How does a small helical protein hold on to a surface where leucines, valines and tryptophans lie among acidic and basic groups? Covering the oily parts is favorable, but covering a charge without offering it a partner is costly. That is the problem posed by this site on SdhE, an FAD assembly factor from Gammaproteobacteria.

Target sequence: MREMREMREQREDDRQYDRVLWRSRRGMLELDLVLVDFARARYALLPCVEQAAYRGLLDQDDWTVWDWLQRRATPPAAYAAIVESIVAFVADGVHQRRE

Starting minibinder, 86 residues: SEEEAKRRLAEFVRERMSKLKKLAEETFKDEEERRRELRRLKRHEKRMLELIKEADLGNPFQRALFEKIPEYIDRELAELIKKRNQ

Backbone model:
Amino acid sequence: MREMREMREQREDDRQYDRVLWRSRRGMLELDLVLVDFARARYALLPCVEQAAYRGLLDQDDWTVWDWLQRRATPPAAYAAIVESIVAFVADGVHQRRE
Amino acid sequence: SEEEAKRRLAEFVRERMSKLKKLAEETFKDEEERRRELRRLKRHEKRMLELIKEADLGNPFQRALFEKIPEYIDRELAELIKKRNQ
Repeated sequence: MREMREMREQREDDRQYDRVLWRSRRGMLELDLVLVDFARARYALLPCVEQAAYRGLLDQDDWTVWDWLQRRATPPAAYAAIVESIVAFVADGVHQRRE
Repeated sequence: SEEEAKRRLAEFVRERMSKLKKLAEETFKDEEERRRELRRLKRHEKRMLELIKEADLGNPFQRALFEKIPEYIDRELAELIKKRNQ
């Protein structure tokens, strides 16, 4: 019984993850360059609060999210930490590629 | 120079996106799906060229984004090759 419940919860987590990856492809190139890679590399490792913030970020207008990532506007407090995580991820990706 | 880097990347984009669009035309059998994918690829190519033109390579975030463009195109190509082989 416990093993069956754990298997069902893992499948549900896998479905949520797959949906998040699918939703991270926005159709706006700037976001598609950033969000898919971030979701693949970091989403599963985020605390639950930040996972929820990322899912909420995906509900926002694409140009609004882009303005936040470029620091052309300040994100609402609910999204501030996840936006900074994405920006930091982009910067880290450049350094890692030099290996 | 920044202008030279932009010119080289724009040429890379045009060459690789042309190859990607040809492969997409060969890969998708359904006419409506093929049209949607070609429109998506054309839209992305246009936006890549605009992003290249507008980029401020002195801005670390914009430079990092600029450098992701080749990786994105290669990933799209790999995914399309995988789909063709299915």

The structures here are models, so read every effect on binding as a prediction rather than a measurement. Each step alters the best design so far, called the reference, and is compared with it. All substitutions are in the binder.

Q: Binder Gln62, in helix 3, only grazes target Gln70. What does Q62T do?

A: It is predicted to diminish binding, so the starting design remains the reference. Thr62 has no steady contact, and binder Phe61 also loses touch with target Gln70. Threonine branches close to the backbone and may sit poorly in this part of the helix.

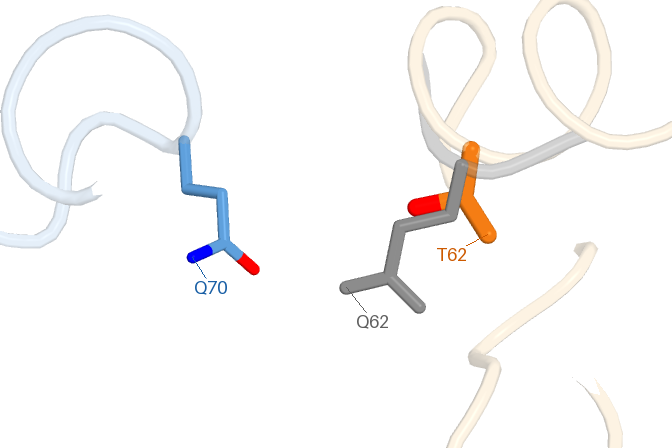
Q62T near target Gln70, with the old side chain gray, the new one orange and target residues blue. Here and below, any dashes link polar atoms that lie close in one sampled model; the description keeps to bonds found in a majority of the models.

Q: Binder Tyr72, also in helix 3, rests against target Leu29 and Leu33. How does Y72L fare?

A: Predicted binding is weaker, and the tyrosine stays. The variant cannot be placed reliably on the target, so its contacts are unknown. Leucine is hydrophobic too, but perhaps lacks the reach and broad face of the ring.

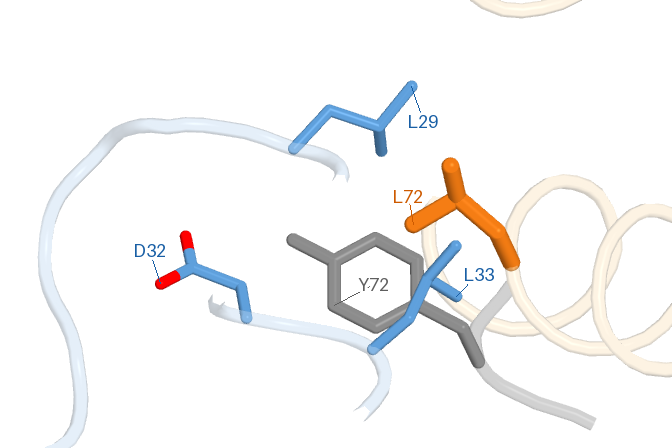
Y72L with target Leu29, Asp32 and Leu33.

Q: In helix 2, binder Arg47 lies against target Leu29 and Glu30 and forms a salt bridge with the latter. What follows from R47K?

A: Predicted binding is reduced, and arginine is retained. Lys47 keeps the salt bridge and the Leu29 contact but no longer packs against Glu30, while binder Glu76 loses its pairing with target Arg25. Arginine's wide, flat tip probably supplies something beyond charge.

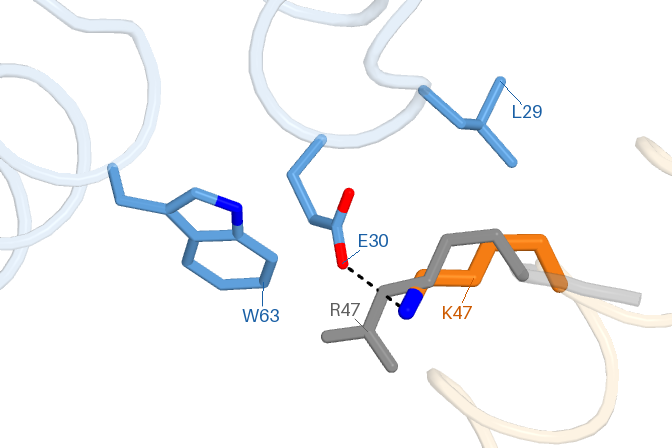
R47K with target Leu29, Glu30 and Trp63.

Q: Binder Glu71, in helix 3, pairs with target Arg97 but lies near the like charge of target Asp37. What happens with the charge reversal E71K?

A: Predicted binding is essentially unchanged, and the reference stands. Lys71 finds no steady partner, and the packing of binder Arg47 on target Glu30 and binder Phe61 on target Gln70 lapses. Losing an attraction and a repulsion together may roughly balance out.

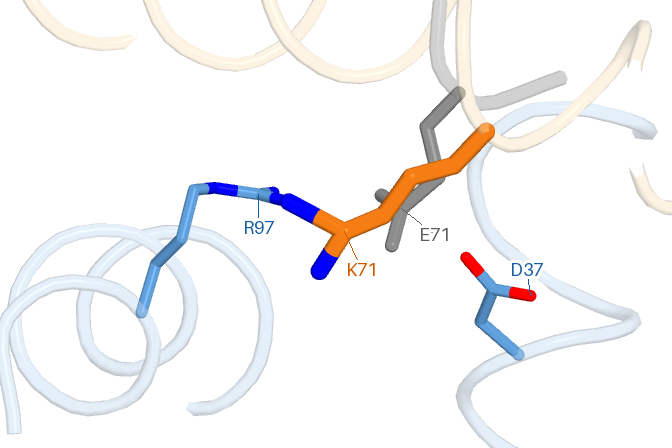
E71K with target Asp37 and Arg97.

Q: Binder His44, in helix 2, brushes target Gly27, Leu29 and Asp32. What is the effect of H44V?

A: Weaker binding is predicted, so histidine remains. Val44 skims only Leu29, and binder Arg47 stops packing on target Glu30. A short, nonpolar side chain may be a poor match for this partly polar edge.

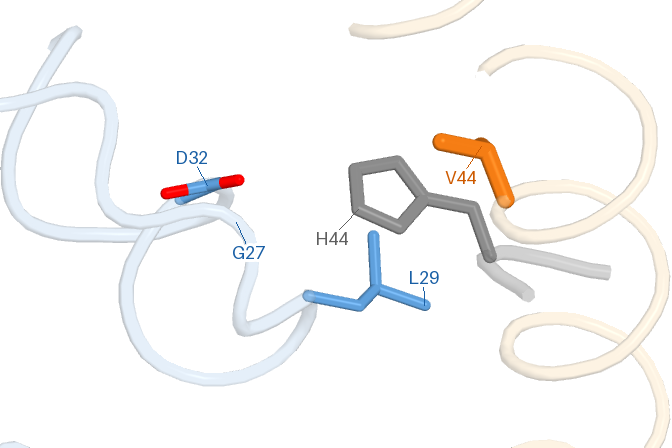
H44V with target Gly27, Leu29 and Asp32.

Q: Binder Phe61, in helix 3, nestles among target Trp66, Leu69, Gln70, Val87 and Val90. How does F61M compare?

A: The substitution is predicted to diminish binding and is dropped. Met61 reaches the same hydrophobic residues but not Gln70, and binder Arg47 again loses its packing on target Glu30. A rigid ring likely fills this pocket better than a flexible chain.

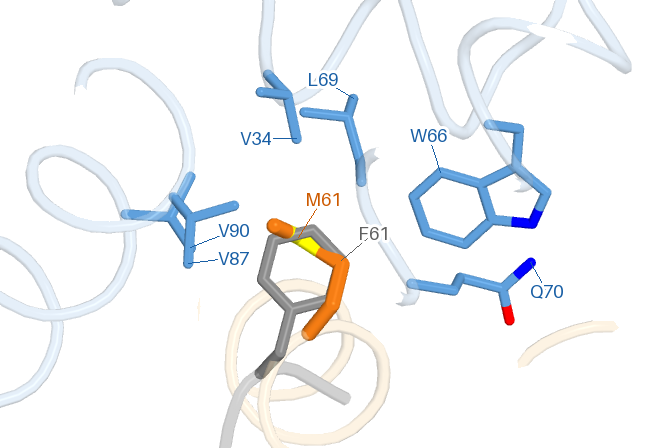
F61M with target Val34, Trp66, Leu69, Gln70, Val87 and Val90.

Q: Binder Pro70 lies within helix 3 and has no steady contact with the target. What comes of P70V?

A: Predicted binding is improved, and this design becomes the reference. Val70 makes no steady contact either, but the interface adjusts. Binder Arg47 gains target Trp63, and binder Phe61 trades target Gln70 for Val34. Binder Leu65 leaves target Leu33, and binder Glu76 parts from target Arg25. Proline cannot donate a backbone hydrogen bond, so replacing it may make the helix more regular.

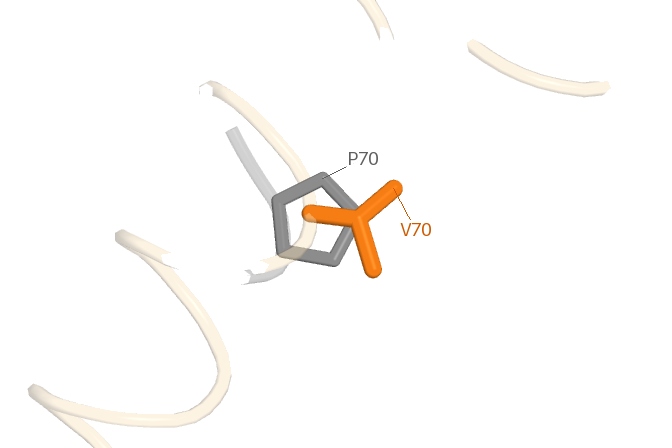
P70V, with no target residue near enough to draw.

Q: Binder Pro60, early in helix 3, lightly touches target Ala91. Where does P60G lead?

A: Predicted binding is weaker, so this proline stays. Gly60 has no steady contact. Proline is often comfortable in a helix's first turn, and glycine may loosen the backbone just beside binder Phe61.

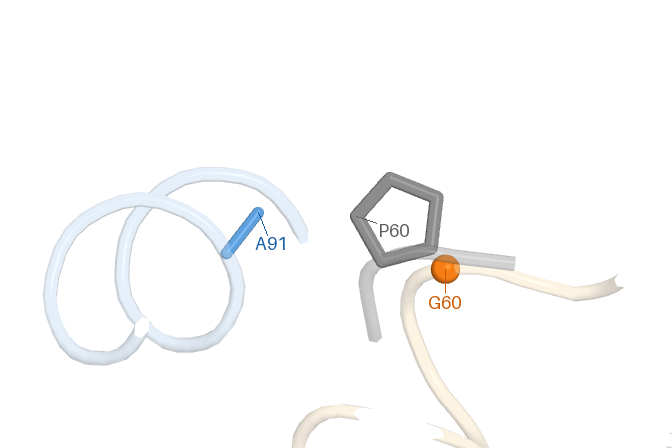
P60G with target Ala91.

Q: Binder Glu67, in helix 3, leans on target Val94. What does E67V do?

A: Predicted binding stays about level, and glutamate is kept. Val67 leans on the same residue, which suggests that either side chain offers enough hydrocarbon for this contact.

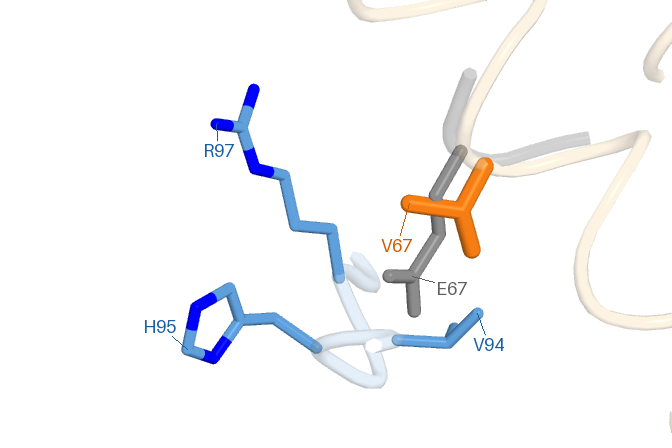
E67V with target Val94, His95 and Arg97.

Q: The methyl group of binder Ala64, in helix 3, sits against target Val90. How does A64G turn out?

A: It is predicted to boost binding and joins P70V in the reference. Gly64 only grazes Val90, and the contacts of binder Arg47 with target Trp63 and binder Phe61 with target Val34 disappear. Contacts alone do not explain the gain. Possibly the helices approach so closely here that even a methyl group crowds them.

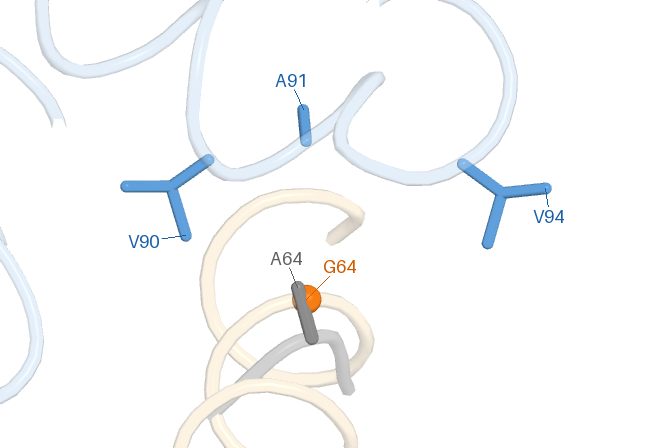
A64G with target Val90, Ala91 and Val94.

Q: Binder Leu9, in helix 1, has no steady target contact. What is the result of L9R?

A: No real change in binding is predicted, and the reference is unaltered. Arg9 also stays clear of the target, which probably accounts for the result, although binder Arg47 resumes packing on target Glu30.

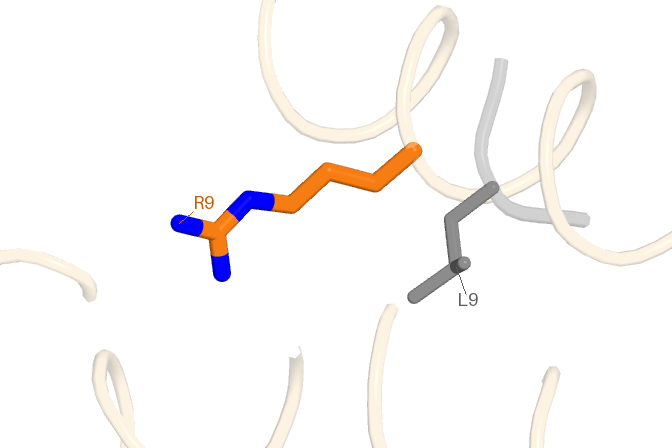
L9R, with no target residue within drawing range.

Q: Binder Gly64 just skims target Val90. What happens with G64S?

A: Predicted binding is reduced, so glycine stays. Ser64 packs against Val90 and hydrogen-bonds to its backbone, but binder Phe61 loses target Leu69. The added side chain may prop the helix away from the neighboring pocket, at a cost the hydrogen bond does not repay.

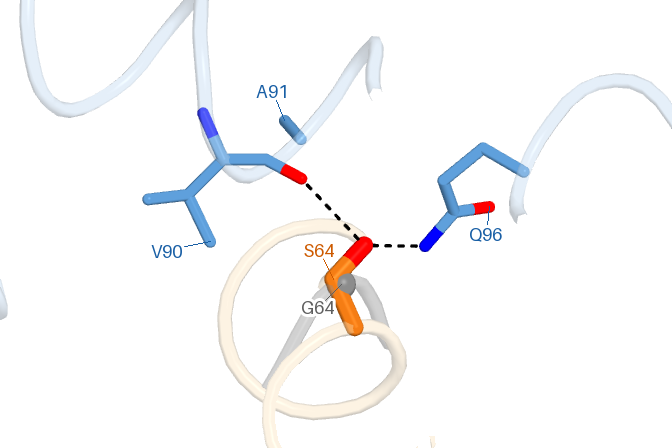
G64S with target Val90, Ala91 and Gln96.

Q: Along helix 3, binder Leu65 contacts target Trp66, binder Glu71 lies near target Asp37, and binder Tyr72 covers target Leu29 and Leu33. What does L65N+E71D+Y72G do?

A: Predicted binding is far weaker, and none of these is carried forward. The models give no dependable placement for the variant. Removing both hydrophobic side chains is a plausible cause, but the loss cannot be pinned on any single substitution.

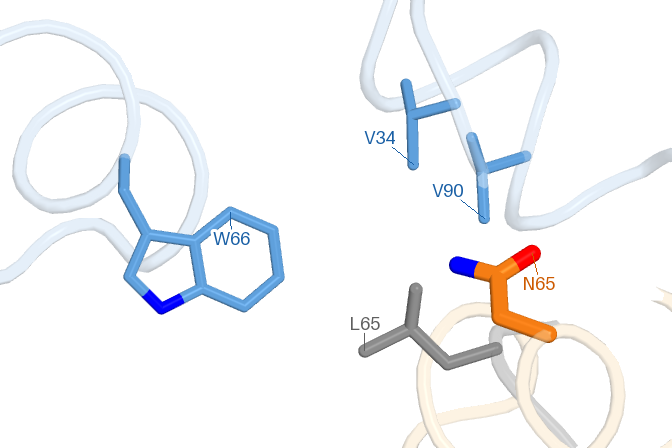
L65N, with the variant laid onto the earlier design's pose, beside target Val34, Trp66 and Val90.

Q: Binder Lys68, in helix 3, lies along target Leu33 and forms a salt bridge with target Asp37. How does K68L fare?

A: Predicted binding is about the same, and lysine remains. Leu68 packs against target Leu33, Val34, Asp37, Val90 and Arg97, while binder Arg75 comes near the like charge of target Arg40. Wider packing seems to make up for the lost salt bridge and no more.

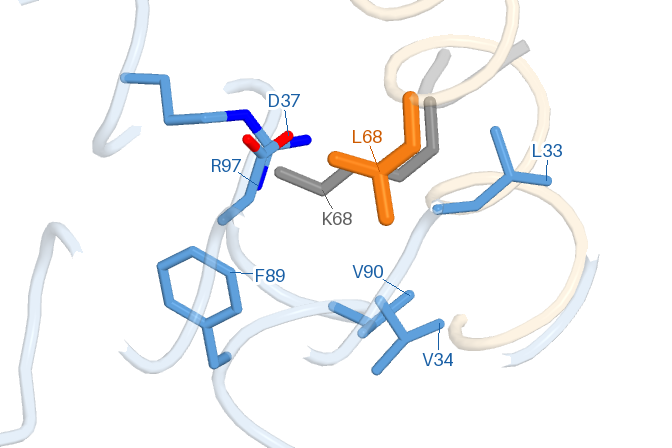
K68L with target Leu33, Val34, Asp37, Phe89, Val90 and Arg97.

Q: Binder Leu9 and Arg16, in helix 1, have no steady target contacts, while binder Gln62 now hydrogen-bonds to target Gln70. What comes of L9R+R16G+Q62D?

A: Predicted binding is stronger, and the whole set enters the reference. None of the new residues touches the target steadily. Binder Leu65 regains target Leu33, and binder Tyr72 loses target Leu29. L9R alone made no clear difference, and the other substitutions are not tested singly, so the credit cannot be assigned. The contacts offer no clear explanation.

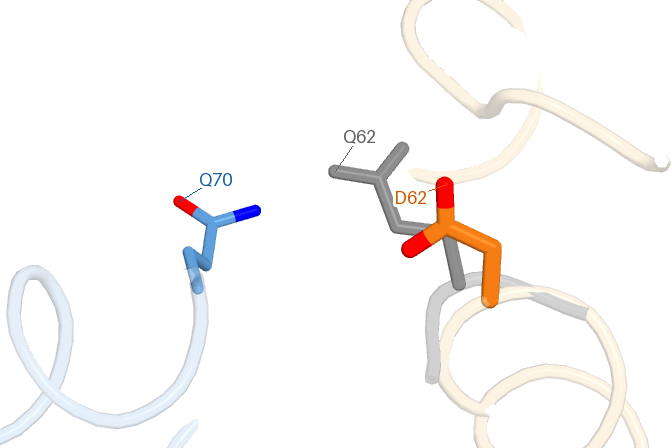
Q62D with target Gln70.

Q: Binder Leu65 sits against target Leu33 and Trp66. What is the effect of L65R?

A: It is predicted to diminish binding sharply, and leucine is retained. Arg65 has no steady contact, and the binder shifts on the target. Binder Leu51 leaves target Glu30. Binder Glu37 pairs with target Arg25, and binder Arg40 pairs with target Asp32 while nearing the like charge of Arg25. The hydrophobic patch probably cannot accommodate a buried charge.

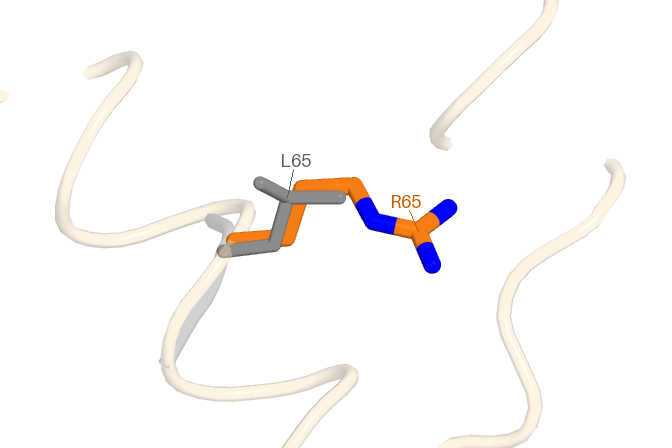
L65R, with the old binder laid onto the new pose and no target residue close enough to draw.

Q: Binder Gly64 now grazes target Val90 and Val94. What does G64Y bring?

A: Much weaker binding is predicted, and glycine is kept. Tyr64 packs against target Val34, Val90, Gly93 and Val94. Binder Leu51 gains target Leu29 and binder Leu65 gains target Glu30, but binder Ile69 loses target Leu33. The ring likely acts as a wedge, consistent with glycine also outperforming alanine and serine here.

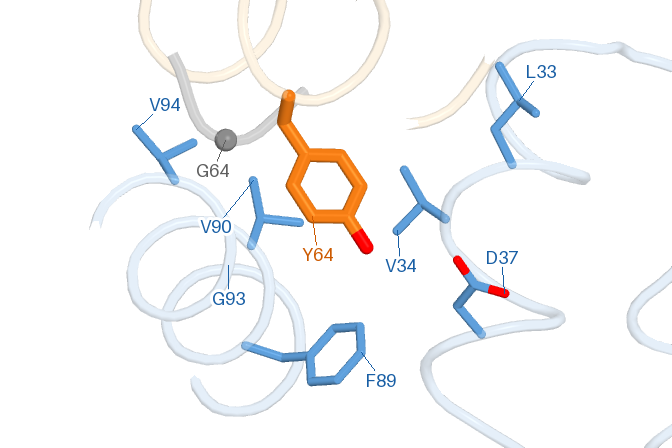
G64Y with target Leu33, Val34, Asp37, Phe89, Val90, Gly93 and Val94.

The best design overall carries L9R+R16G+Q62D+A64G+P70V. Its predicted binding is far stronger than that of the starting design, and its interface is modeled with confidence.

Final sequence: SEEEAKRRRAEFVREGMSKLKKLAEETFKDEEERRRELRRLKRHEKRMLELIKEADLGNPFDRGLFEKIVEYIDRELAELIKKRNQ

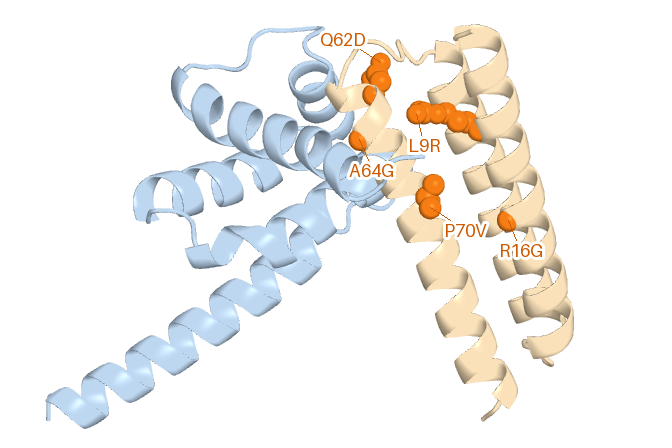
The whole final complex, with the target pale blue, the binder pale orange and side chains that differ from the start as orange spheres.

For this target, the predictions favor a hydrophobic face on binder helix 3. It has an aromatic Phe61 among target Trp66, Leu69, Val87 and Val90, a nonpolar Leu65 against target Leu33 and Trp66, and Ile69 and a large Tyr72 over target Leu33. Position 64 does best as glycine, and the helix is favored with proline at 60 but valine at 70.

On helix 2, binder His44, Arg47 and Met48 cover target Leu29, while binder Leu51 packs on target Glu30 and Arg47 forms a salt bridge with it. Histidine is preferred to valine at 44, and arginine to lysine at 47. Around the rim, binder Lys68 and Arg75 pair with target Asp37, and binder Glu67 with target Arg97, though positions 67, 68 and 71 each tolerate a quite different side chain.

The predictions argue against bulk at binder position 64, charge at 65, and swapping the rings at 61 and 72 for aliphatic chains. They favor keeping those hydrophobic side chains well seated over adding contacts for their own sake.